Interviewer: The target is a NIPSNAP domain-containing protein from Amycolatopsis, with this sequence: MTEMCELFELRQYTLHPGRREELVALFDRHFVESQAEAGMRVYGQFRDLDDPDRFVWIRGFPDAARRAEALAAFYERHPAWRTHRHTANATMVDSGDVLLLEPVTGSLDAAGAGPPGVAGFGAGGAGPPRVVGSGGGGAGPPGVVVGSGAGDAGPRGVVVGSGGGGAGPPGVVAGSGVGGAAPVAAASGLFEIVVAYPDDPAEFPDVFRQEITPALAEAGTPPLASFRTSLRRNDYPRLPIREGEQVFAWLTRLPPGHERLPLPPALTERSSRPPDRLRLAPTPRSWLR

The starting minibinder, our first reference, is: PTIPEYRRLAEYYYRRVKASPKATPIVKRVAEKLYRRILNPNLDEGGVRRLYERFLDRIRDYL

Predicted complex (target, then binder):
């Protein structure tokens, strides 16, 4: 029986120009399974469609105590991070844009088991050794980290069988873990994350349920999941988060034309600051697809 | 410093980074994103201070 995640990180990295594909390959090869082994779930990793130097990804944890344990297991002890951290950090100009979030509506886990990872750190260790990149120091502070690893260069049998090069990690099919009553016919394979800055964060979850969700559904882009800033203290201070920044965020699939649809008036009437709107393409090994 | 004082300092250094021949376009974009976060109206003083410190850390070599 799979335990649901109650705590999430939305992580947005700014990379050195031309280095995004290097990070994508490294992440898919080494940081998906290794984070699962450490006890966290990597829900998705994405290219930003509007900014070629931005990499966006989401991971989840059962709760705050297990977040602290999983982060320690990965960043302090896991061989995949120890082997590849310098290469990963060398791609980054800034990796401190991190929102610590609690779910409000929907669930990334709702239709399935979600990605693997909450069973704790397994004895088997990391996958086969990888060629270490020649990493320079990152521009960010010490402890700036890439999330989970990219896929291994080793045998492709770590993933679903040999057919079609595998569809990603064994037993994981993108989209199967998304919640809500999304229309089946128009799965674009692309996503939007909206990060809103409501003037009244306490009232906004109700506004979202009562006014924004119906408007998004009417427009054909029902929210798959929504989140608000966790007010919990950062129990793993080696990794910075956007403490004190109260946001409300939600995930949708992009419509077939990949266009940004107008935001509901209920949002703009309650936010003096425009939201961040991230149009996202999953990497080959992203669980959300 | 108070929230308005941090925001005035952030604006001063943001203008310097934008004008700096040492700063690459990517550094200027990171500086802009951090500066705009410092201006968010729903931050407390601790949030503004932490963002300001991160902002300076990213740009100090380009001032």
């Amino acid at each position: 029986m799979t335990e649901m995640c109650e705590l999430f990180e939305l992580r947005q990295y700014t990379l050195h120009p031309g280095r995004r594909e290097e990070l994508v390959a490294l992440f898919d090869r080494h940081f998906v399974e290794s984070q699962a082994e450490a006890g966290m779930r990597v829900y998705g990793q994405f290219r930003d469609l509007d900014d070629p130097d931005r990499f966006v990804w989401i991971r989840g944890f059962p709760d705050a105590a297990r977040r602290a344990e999983a982060l320690a297991a990965f960043y302090e002890r896991h061989p995949a991070w120890r082997t590849h951290r310098h290469t990963a950090n060398a791609t980054m100009v800034d990796s401190g844009d991190v929102l610590l979030l609690e779910p409000v509506t929907g669930s990334l886990d709702a239709a399935g088991a979600g990605p693997p990872g909450v069973a704790g750190f397994g004895a088997g260790g990391a996958g086969p050794p990888r060629v270490v990149g020649s990493g320079g120091g990152g521009a960010g502070p010490p402890g700036v980290v890439v999330g989970s690893g990219a896929g291994d260069a080793g045998p492709r049998g770590v993933v679903v069988g040999s057919g079609g090069g595998g569809a990603g990690p064994p037993g994981v099919v993108a989209g199967s873990g998304v919640g809500g009553a999304a229309p089946v016919a128009a799965a674009s394979g692309l996503f939007e994350i909206v990060v809103a800055y409501p003037d009244d964060p306490a009232e906004f979850p109700d506004v979202f349920r009562q006014e924004i969700t119906p408007a998004l559904a009417e427009a054909g882009t029902p929210p798959l999941a929504s989140f608000r800033t966790s007010l919990r203290r950062n129990d793993y201070p080696r990794l910075p988060i956007r403490e004190g920044e109260q946001v409300f965020a939600w995930l949708t699939r992009l419509p077939p034309g990949h266009e940004r649809l107008p935001l509901p008036p209920a949002l703009t009437e309650r936010s003096s600051r425009p939201p961040d709107r991230l149009r996202l393409a999953p990497t080959p090994r992203s669980w959300l697809r | 410093p108070t929230i308005p004082e941090y925001r005035r300092l952030a604006e001063y250094y943001y203008r310097r980074v934008k004008a700096s021949p040492k700063a690459t376009p990517i550094v200027k974009r990171v500086a802009e994103k951090l500066y705009r976060r410092i201006l968010n109206p729903n931050l407390d003083e601790g949030g503004v201070r932490r963002l300001y410190e991160r902002f300076l850390d990213r740009i100090r070599d380009y001032l």

Designer: Every structure here is a computed model, and every binding outcome is a prediction rather than a measurement.

Interviewer: Is predicted binding weaker or stronger with V to Q at position 30 and P to H at position 41?

Designer: Far weaker, with no reliable pose. Binder V30, on helix 2, rests against target T14 and D94, while P41 only grazes target S272. Glutamine may fit V30's place poorly, though neither replacement is isolated.

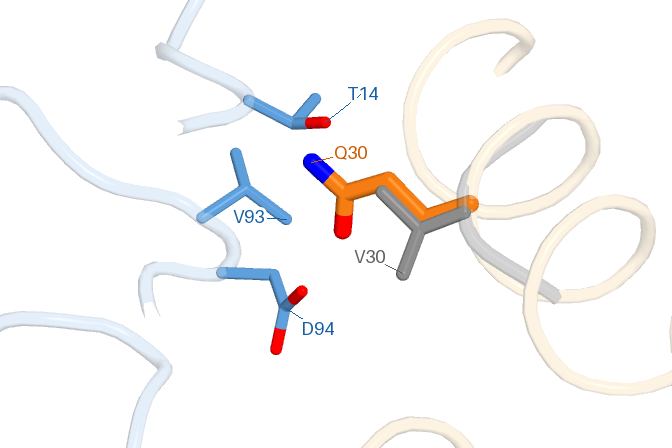
V to Q at position 30, overlaid on the earlier pose, with the old side chain gray, the new one orange and target T14, V93 and D94 blue. Here and below, any dashes link polar atoms that lie close in one sampled model; the text goes by what most predictions agree on, which may be fewer bonds.

Interviewer: Which direction does modeled binding move with V to S at position 30 and L to E at position 51?

Designer: Sharply downward, and the pose is uncertain. Serine offers target T14 less nonpolar surface, and glutamate puts negative charge where binder L51 brushes target E245. Either could hurt.

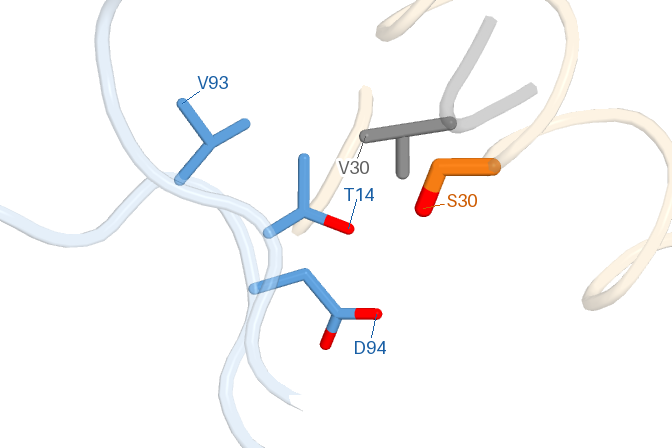
V to S at position 30, near target T14, V93 and D94.

Interviewer: Where does K to A at position 33 land relative to the reference?

Designer: Far below it in the prediction, with no dependable pose. Binder K33 lies against target R54 despite their shared positive charge, so its long side chain may contribute more than any repulsion costs.

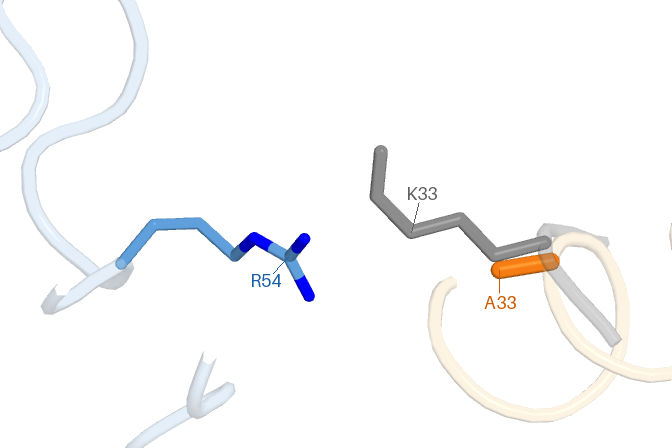
K to A at position 33, beside target R54.

Interviewer: Predict the consequence for target engagement of N to R at position 42 with R to Y at position 58.

Designer: Probably much weaker engagement, with the pose unresolved. Binder N42, in a loop, hydrogen-bonds to the backbone of target P198 and Q246. Binder R58, on helix 3, forms a salt bridge with target D94, which tyrosine cannot do. Either replacement may be responsible.

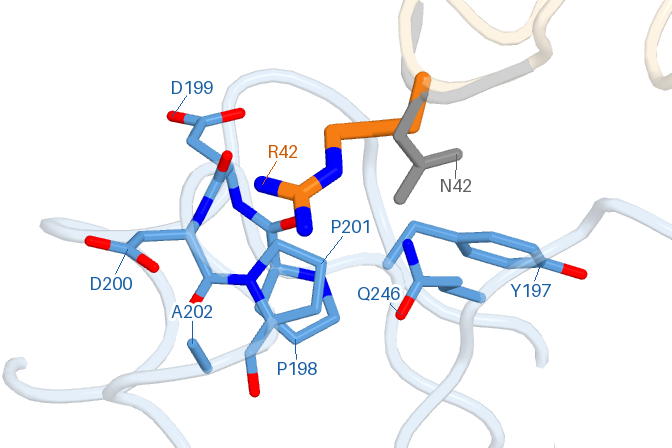
N to R at position 42, overlaid on the earlier pose, near target Y197, P198 and Q246.

Interviewer: Will V to F at position 30 and R to N at position 37 let the binder engage more strongly?

Designer: No, less strongly by prediction, and no clear pose emerges. Phenylalanine may crowd target T14 and D94, while asparagine cannot keep binder R37's salt bridge to target E245.

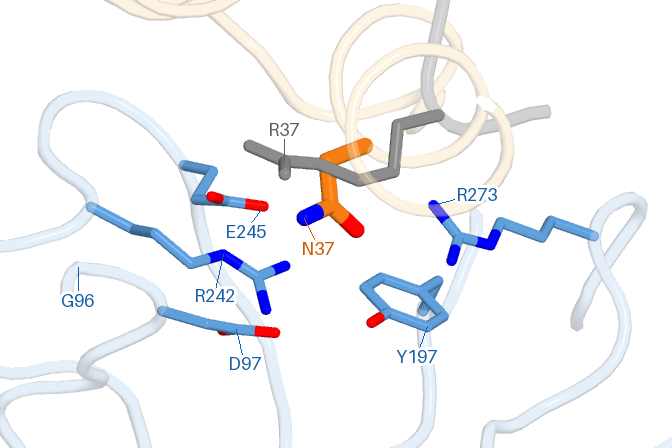
R to N at position 37, near target D97, R242 and E245.

Interviewer: Is the variant with N to D at position 40 expected to bind worse?

Designer: No, better, and it becomes the reference. Binder N40 leans on target Y197, whereas D40 sits near the similarly charged target E245. The pose shifts, and binder K33 loses its packing with target R54, as N42 does its bond to target P198. These contacts don't explain the gain.

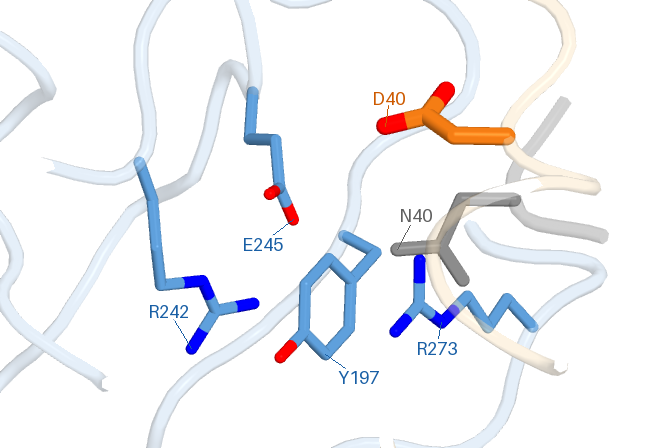
N to D at position 40, near target Y197 and E245.

Interviewer: Weaker or stronger with K to E at position 33 and R to K at position 54?

Designer: Far weaker in the model, without a trustworthy pose. Binder R54 touches target G96 and hydrogen-bonds to its backbone, which lysine may do less well. Glutamate at 33 might seem to suit the target's own R54, but the pair shows no benefit.

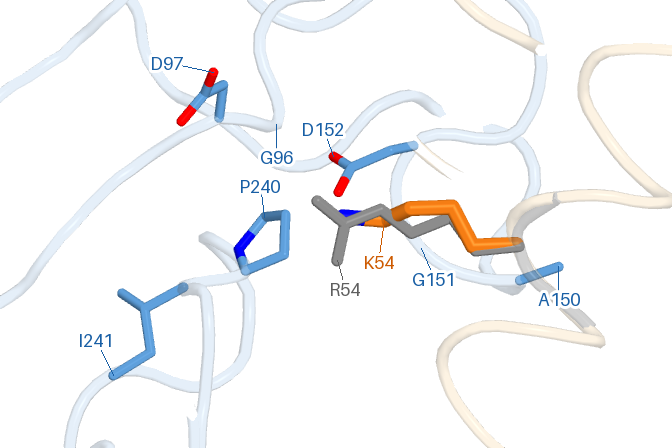
R to K at position 54, overlaid on the earlier pose, near target G96, D97 and P240.

Interviewer: Which way does predicted binding move with R to I at position 60?

Designer: Steeply downward, and the pose becomes uncertain. Binder R60 has no lasting target contact, so the interface offers no explanation.

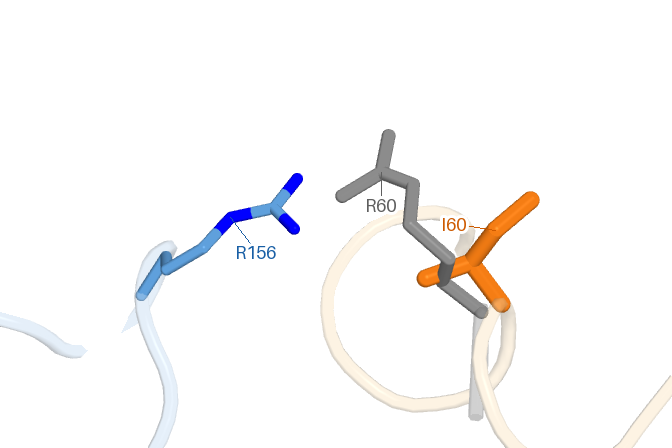
R to I at position 60, with target R156.

Interviewer: Where does a variant land with R to H at position 29 and R to K at position 58?

Designer: Far below the reference in predicted binding, with no settled pose. Binder R29 forms salt bridges with target D51 and D53, as R58 does with target D94. Histidine is mostly neutral and lysine lacks arginine's broad charged tip, so either pairing could suffer.

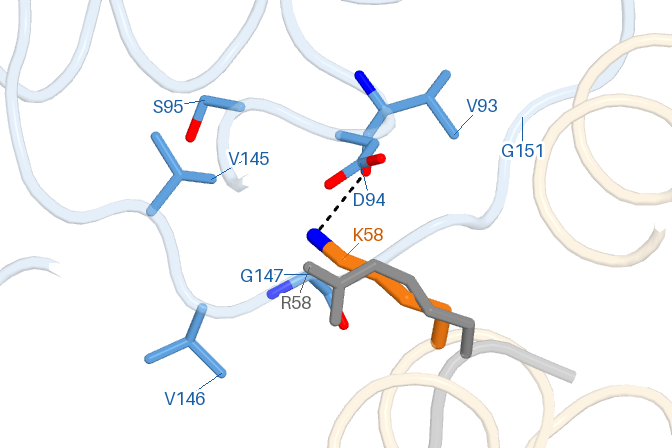
R to K at position 58, near target V93, D94 and S95.

Interviewer: What do you predict for R to A at position 50?

Designer: Probably weaker engagement. Binder R50 forms a salt bridge with target E243, while alanine finds no steady partner. The pose shifts, trading other contacts, but the missing bridge is a plausible cause.

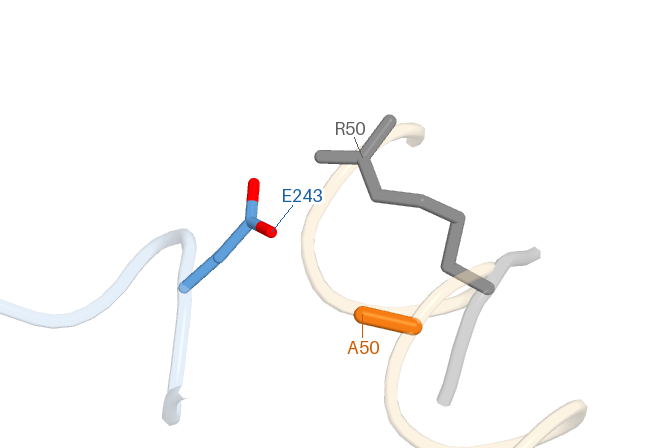
R to A at position 50, beside target E243.

Interviewer: Will L to M at position 51 and R to H at position 54 make the binder engage more strongly?

Designer: Yes, far more strongly by prediction, and both carry forward. Binder H54 exchanges arginine's contact with target G96 for a hydrogen bond to D94 and packing against P240. Binder M51 merely skims target I241.

As the pose shifts, binder K33 and R37 gain salt bridges to target D97, and V30 reaches target V93. Binder R29 loses its bridges, and R37 its packing with target E245. A compact ring at 54 may permit this seating, though the replacements aren't separated.

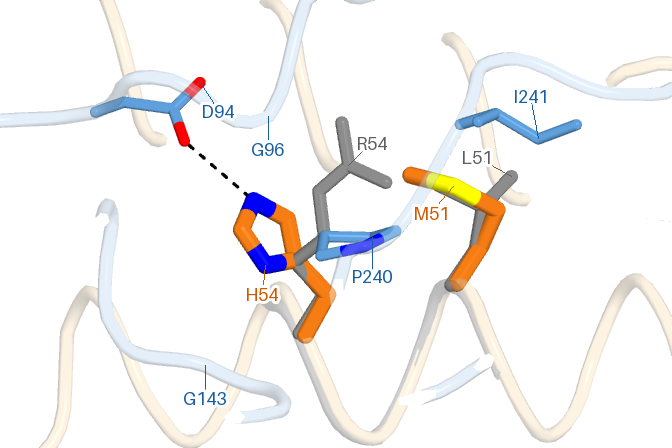
R to H at position 54 and L to M at position 51, with the old binder overlaid on the new pose, near target D94, P240 and I241.

Interviewer: Is D to N at position 57 going to make binding worse?

Designer: No, it is predicted to be about equal, so the reference stays. Neither side chain holds a target contact, and losing binder R58's backbone bond to target V93 has no evident cost.

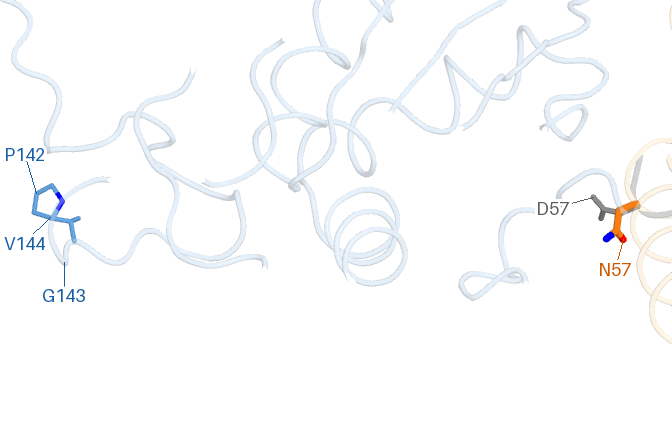
D to N at position 57, with target P142, G143 and V144.

Interviewer: Weaker or stronger with I to F at position 26?

Designer: Weaker, as modeled. Binder I26 nestles against target T14, P17 and D53. F26 instead meets target G96, D97 and R242 in a different pose, suggesting that the ring is too bulky for the original patch.

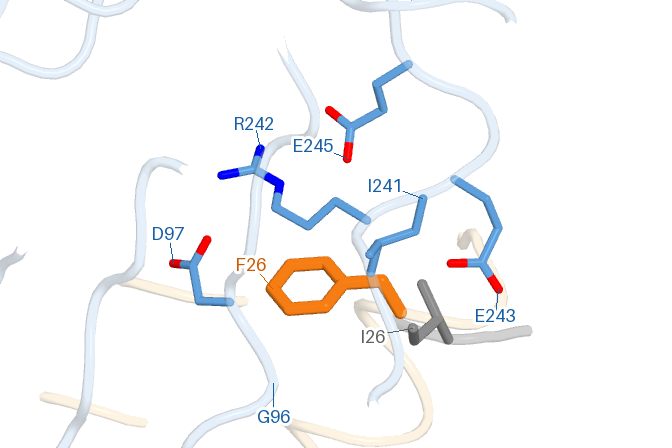
I to F at position 26, with the old binder overlaid on the new pose, near target G96, D97 and R242.

Interviewer: Which direction does computed binding move with H to Y at position 54 and R to Q at position 58?

Designer: Downward. Binder Y54 keeps histidine's partners and adds hydrogen bonds to the backbone of target S95 and G96, while K33 gains a bridge to target D94 in a shifted pose. But Q58 makes only glancing contact where arginine bonds to target V93's backbone and lies against D94. That loss may outweigh the additions.

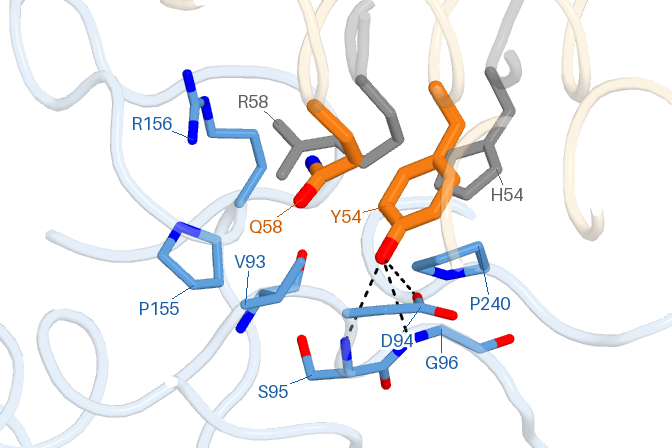
H to Y at position 54 and R to Q at position 58, near target V93, D94, S95 and G96.

Interviewer: Where does D to N at position 40 with H to Y at position 54 land?

Designer: Above the reference in the prediction, so both carry forward. Restoring binder N40 removes a negative charge near target E245 and adds a backbone hydrogen bond to target G244. Binder Y54 again reaches the backbone of target S95 and G96, though R58 loses its packing with target D94 as the pose shifts. Since aspartate is favored at 40 in the earlier setting, any benefit from asparagine probably depends on the pose.

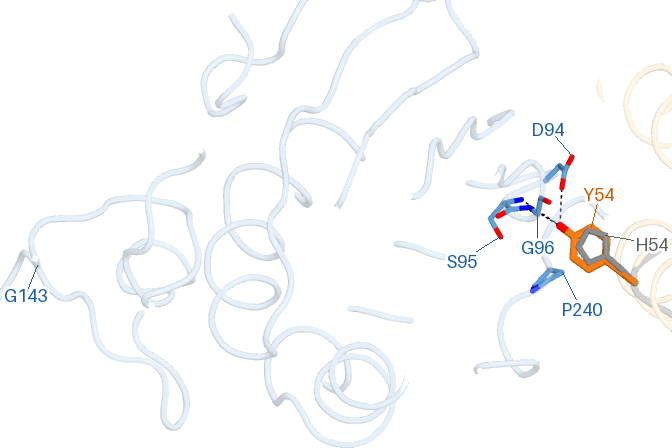
H to Y at position 54, near target D94, S95, G96 and P240.

Interviewer: Predict the consequence of P to L at position 1 and M to L at position 51.

Designer: Probably no change in engagement, and the reference stays. The pose shifts, but neither position contacts the target consistently, before or after. This hints that position 54 matters more than 51 in their joint gain.

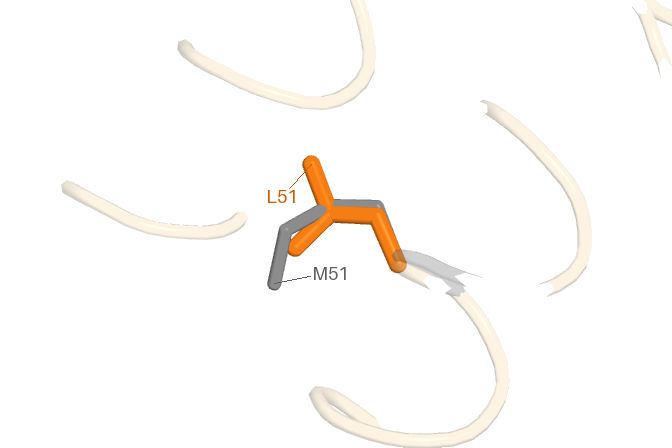
M to L at position 51, with the old binder overlaid on the new pose and no target residue close enough to draw.

Interviewer: Will R to K at position 37 and R to G at position 50 strengthen engagement?

Designer: No, it is predicted to be far weaker. In a shifted pose, binder K37 lacks arginine's bridge to target D97 and packing against R242, yet remains near that positive residue. Glycine forfeits the bridge to target E243 and may loosen helix 3.

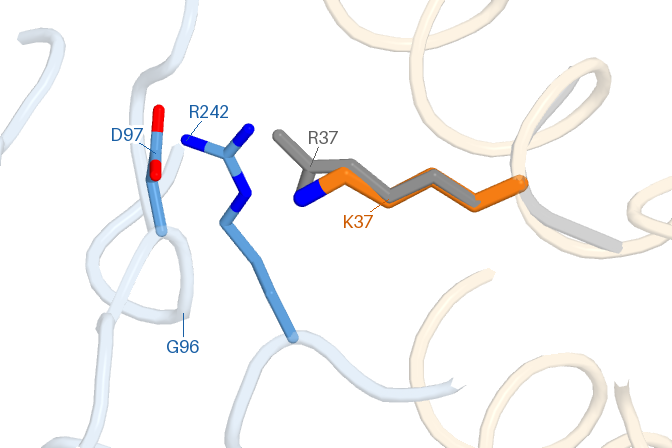
R to K at position 37, with the old binder overlaid on the new pose, near target G96, D97 and R242.

Interviewer: Which design ranks best overall?

Designer: The one differing from the start by L to M at position 51 and R to Y at position 54. It is predicted to bind far better than the start, with a confidently modeled interface: PTIPEYRRLAEYYYRRVKASPKATPIVKRVAEKLYRRILNPNLDEGGVRRMYEYFLDRIRDYL

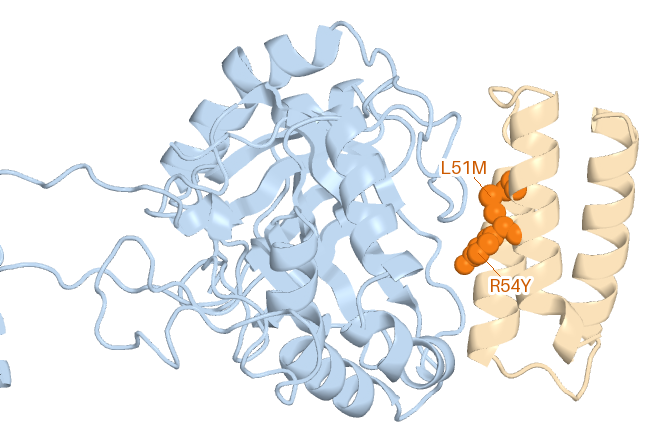
The whole final complex, with the target pale blue, the binder pale orange and the changed side chains, M51 and Y54, as orange spheres.

Interviewer: What does this target want from a binder?

Designer: The predictions favor branched nonpolar side chains on helix 2, with I26 and V30 covering the target patch around T14, P17 and V93. They favor long positive side chains facing target acids: binder K33 and R37 toward D97, and R50 toward E243. At binder position 54 they favor a hydrogen-bonding ring between target D94 and P240, with R58 retained nearby. In the final pose, binder N40 and N42 add neutral polar bonds to the backbone of target G244.

They disfavor phenylalanine at 26, alanine at 33 or 50 and, for unclear reasons, isoleucine at 60. Every variant replacing V30, R37 or R58 also fares worse, though always alongside another replacement.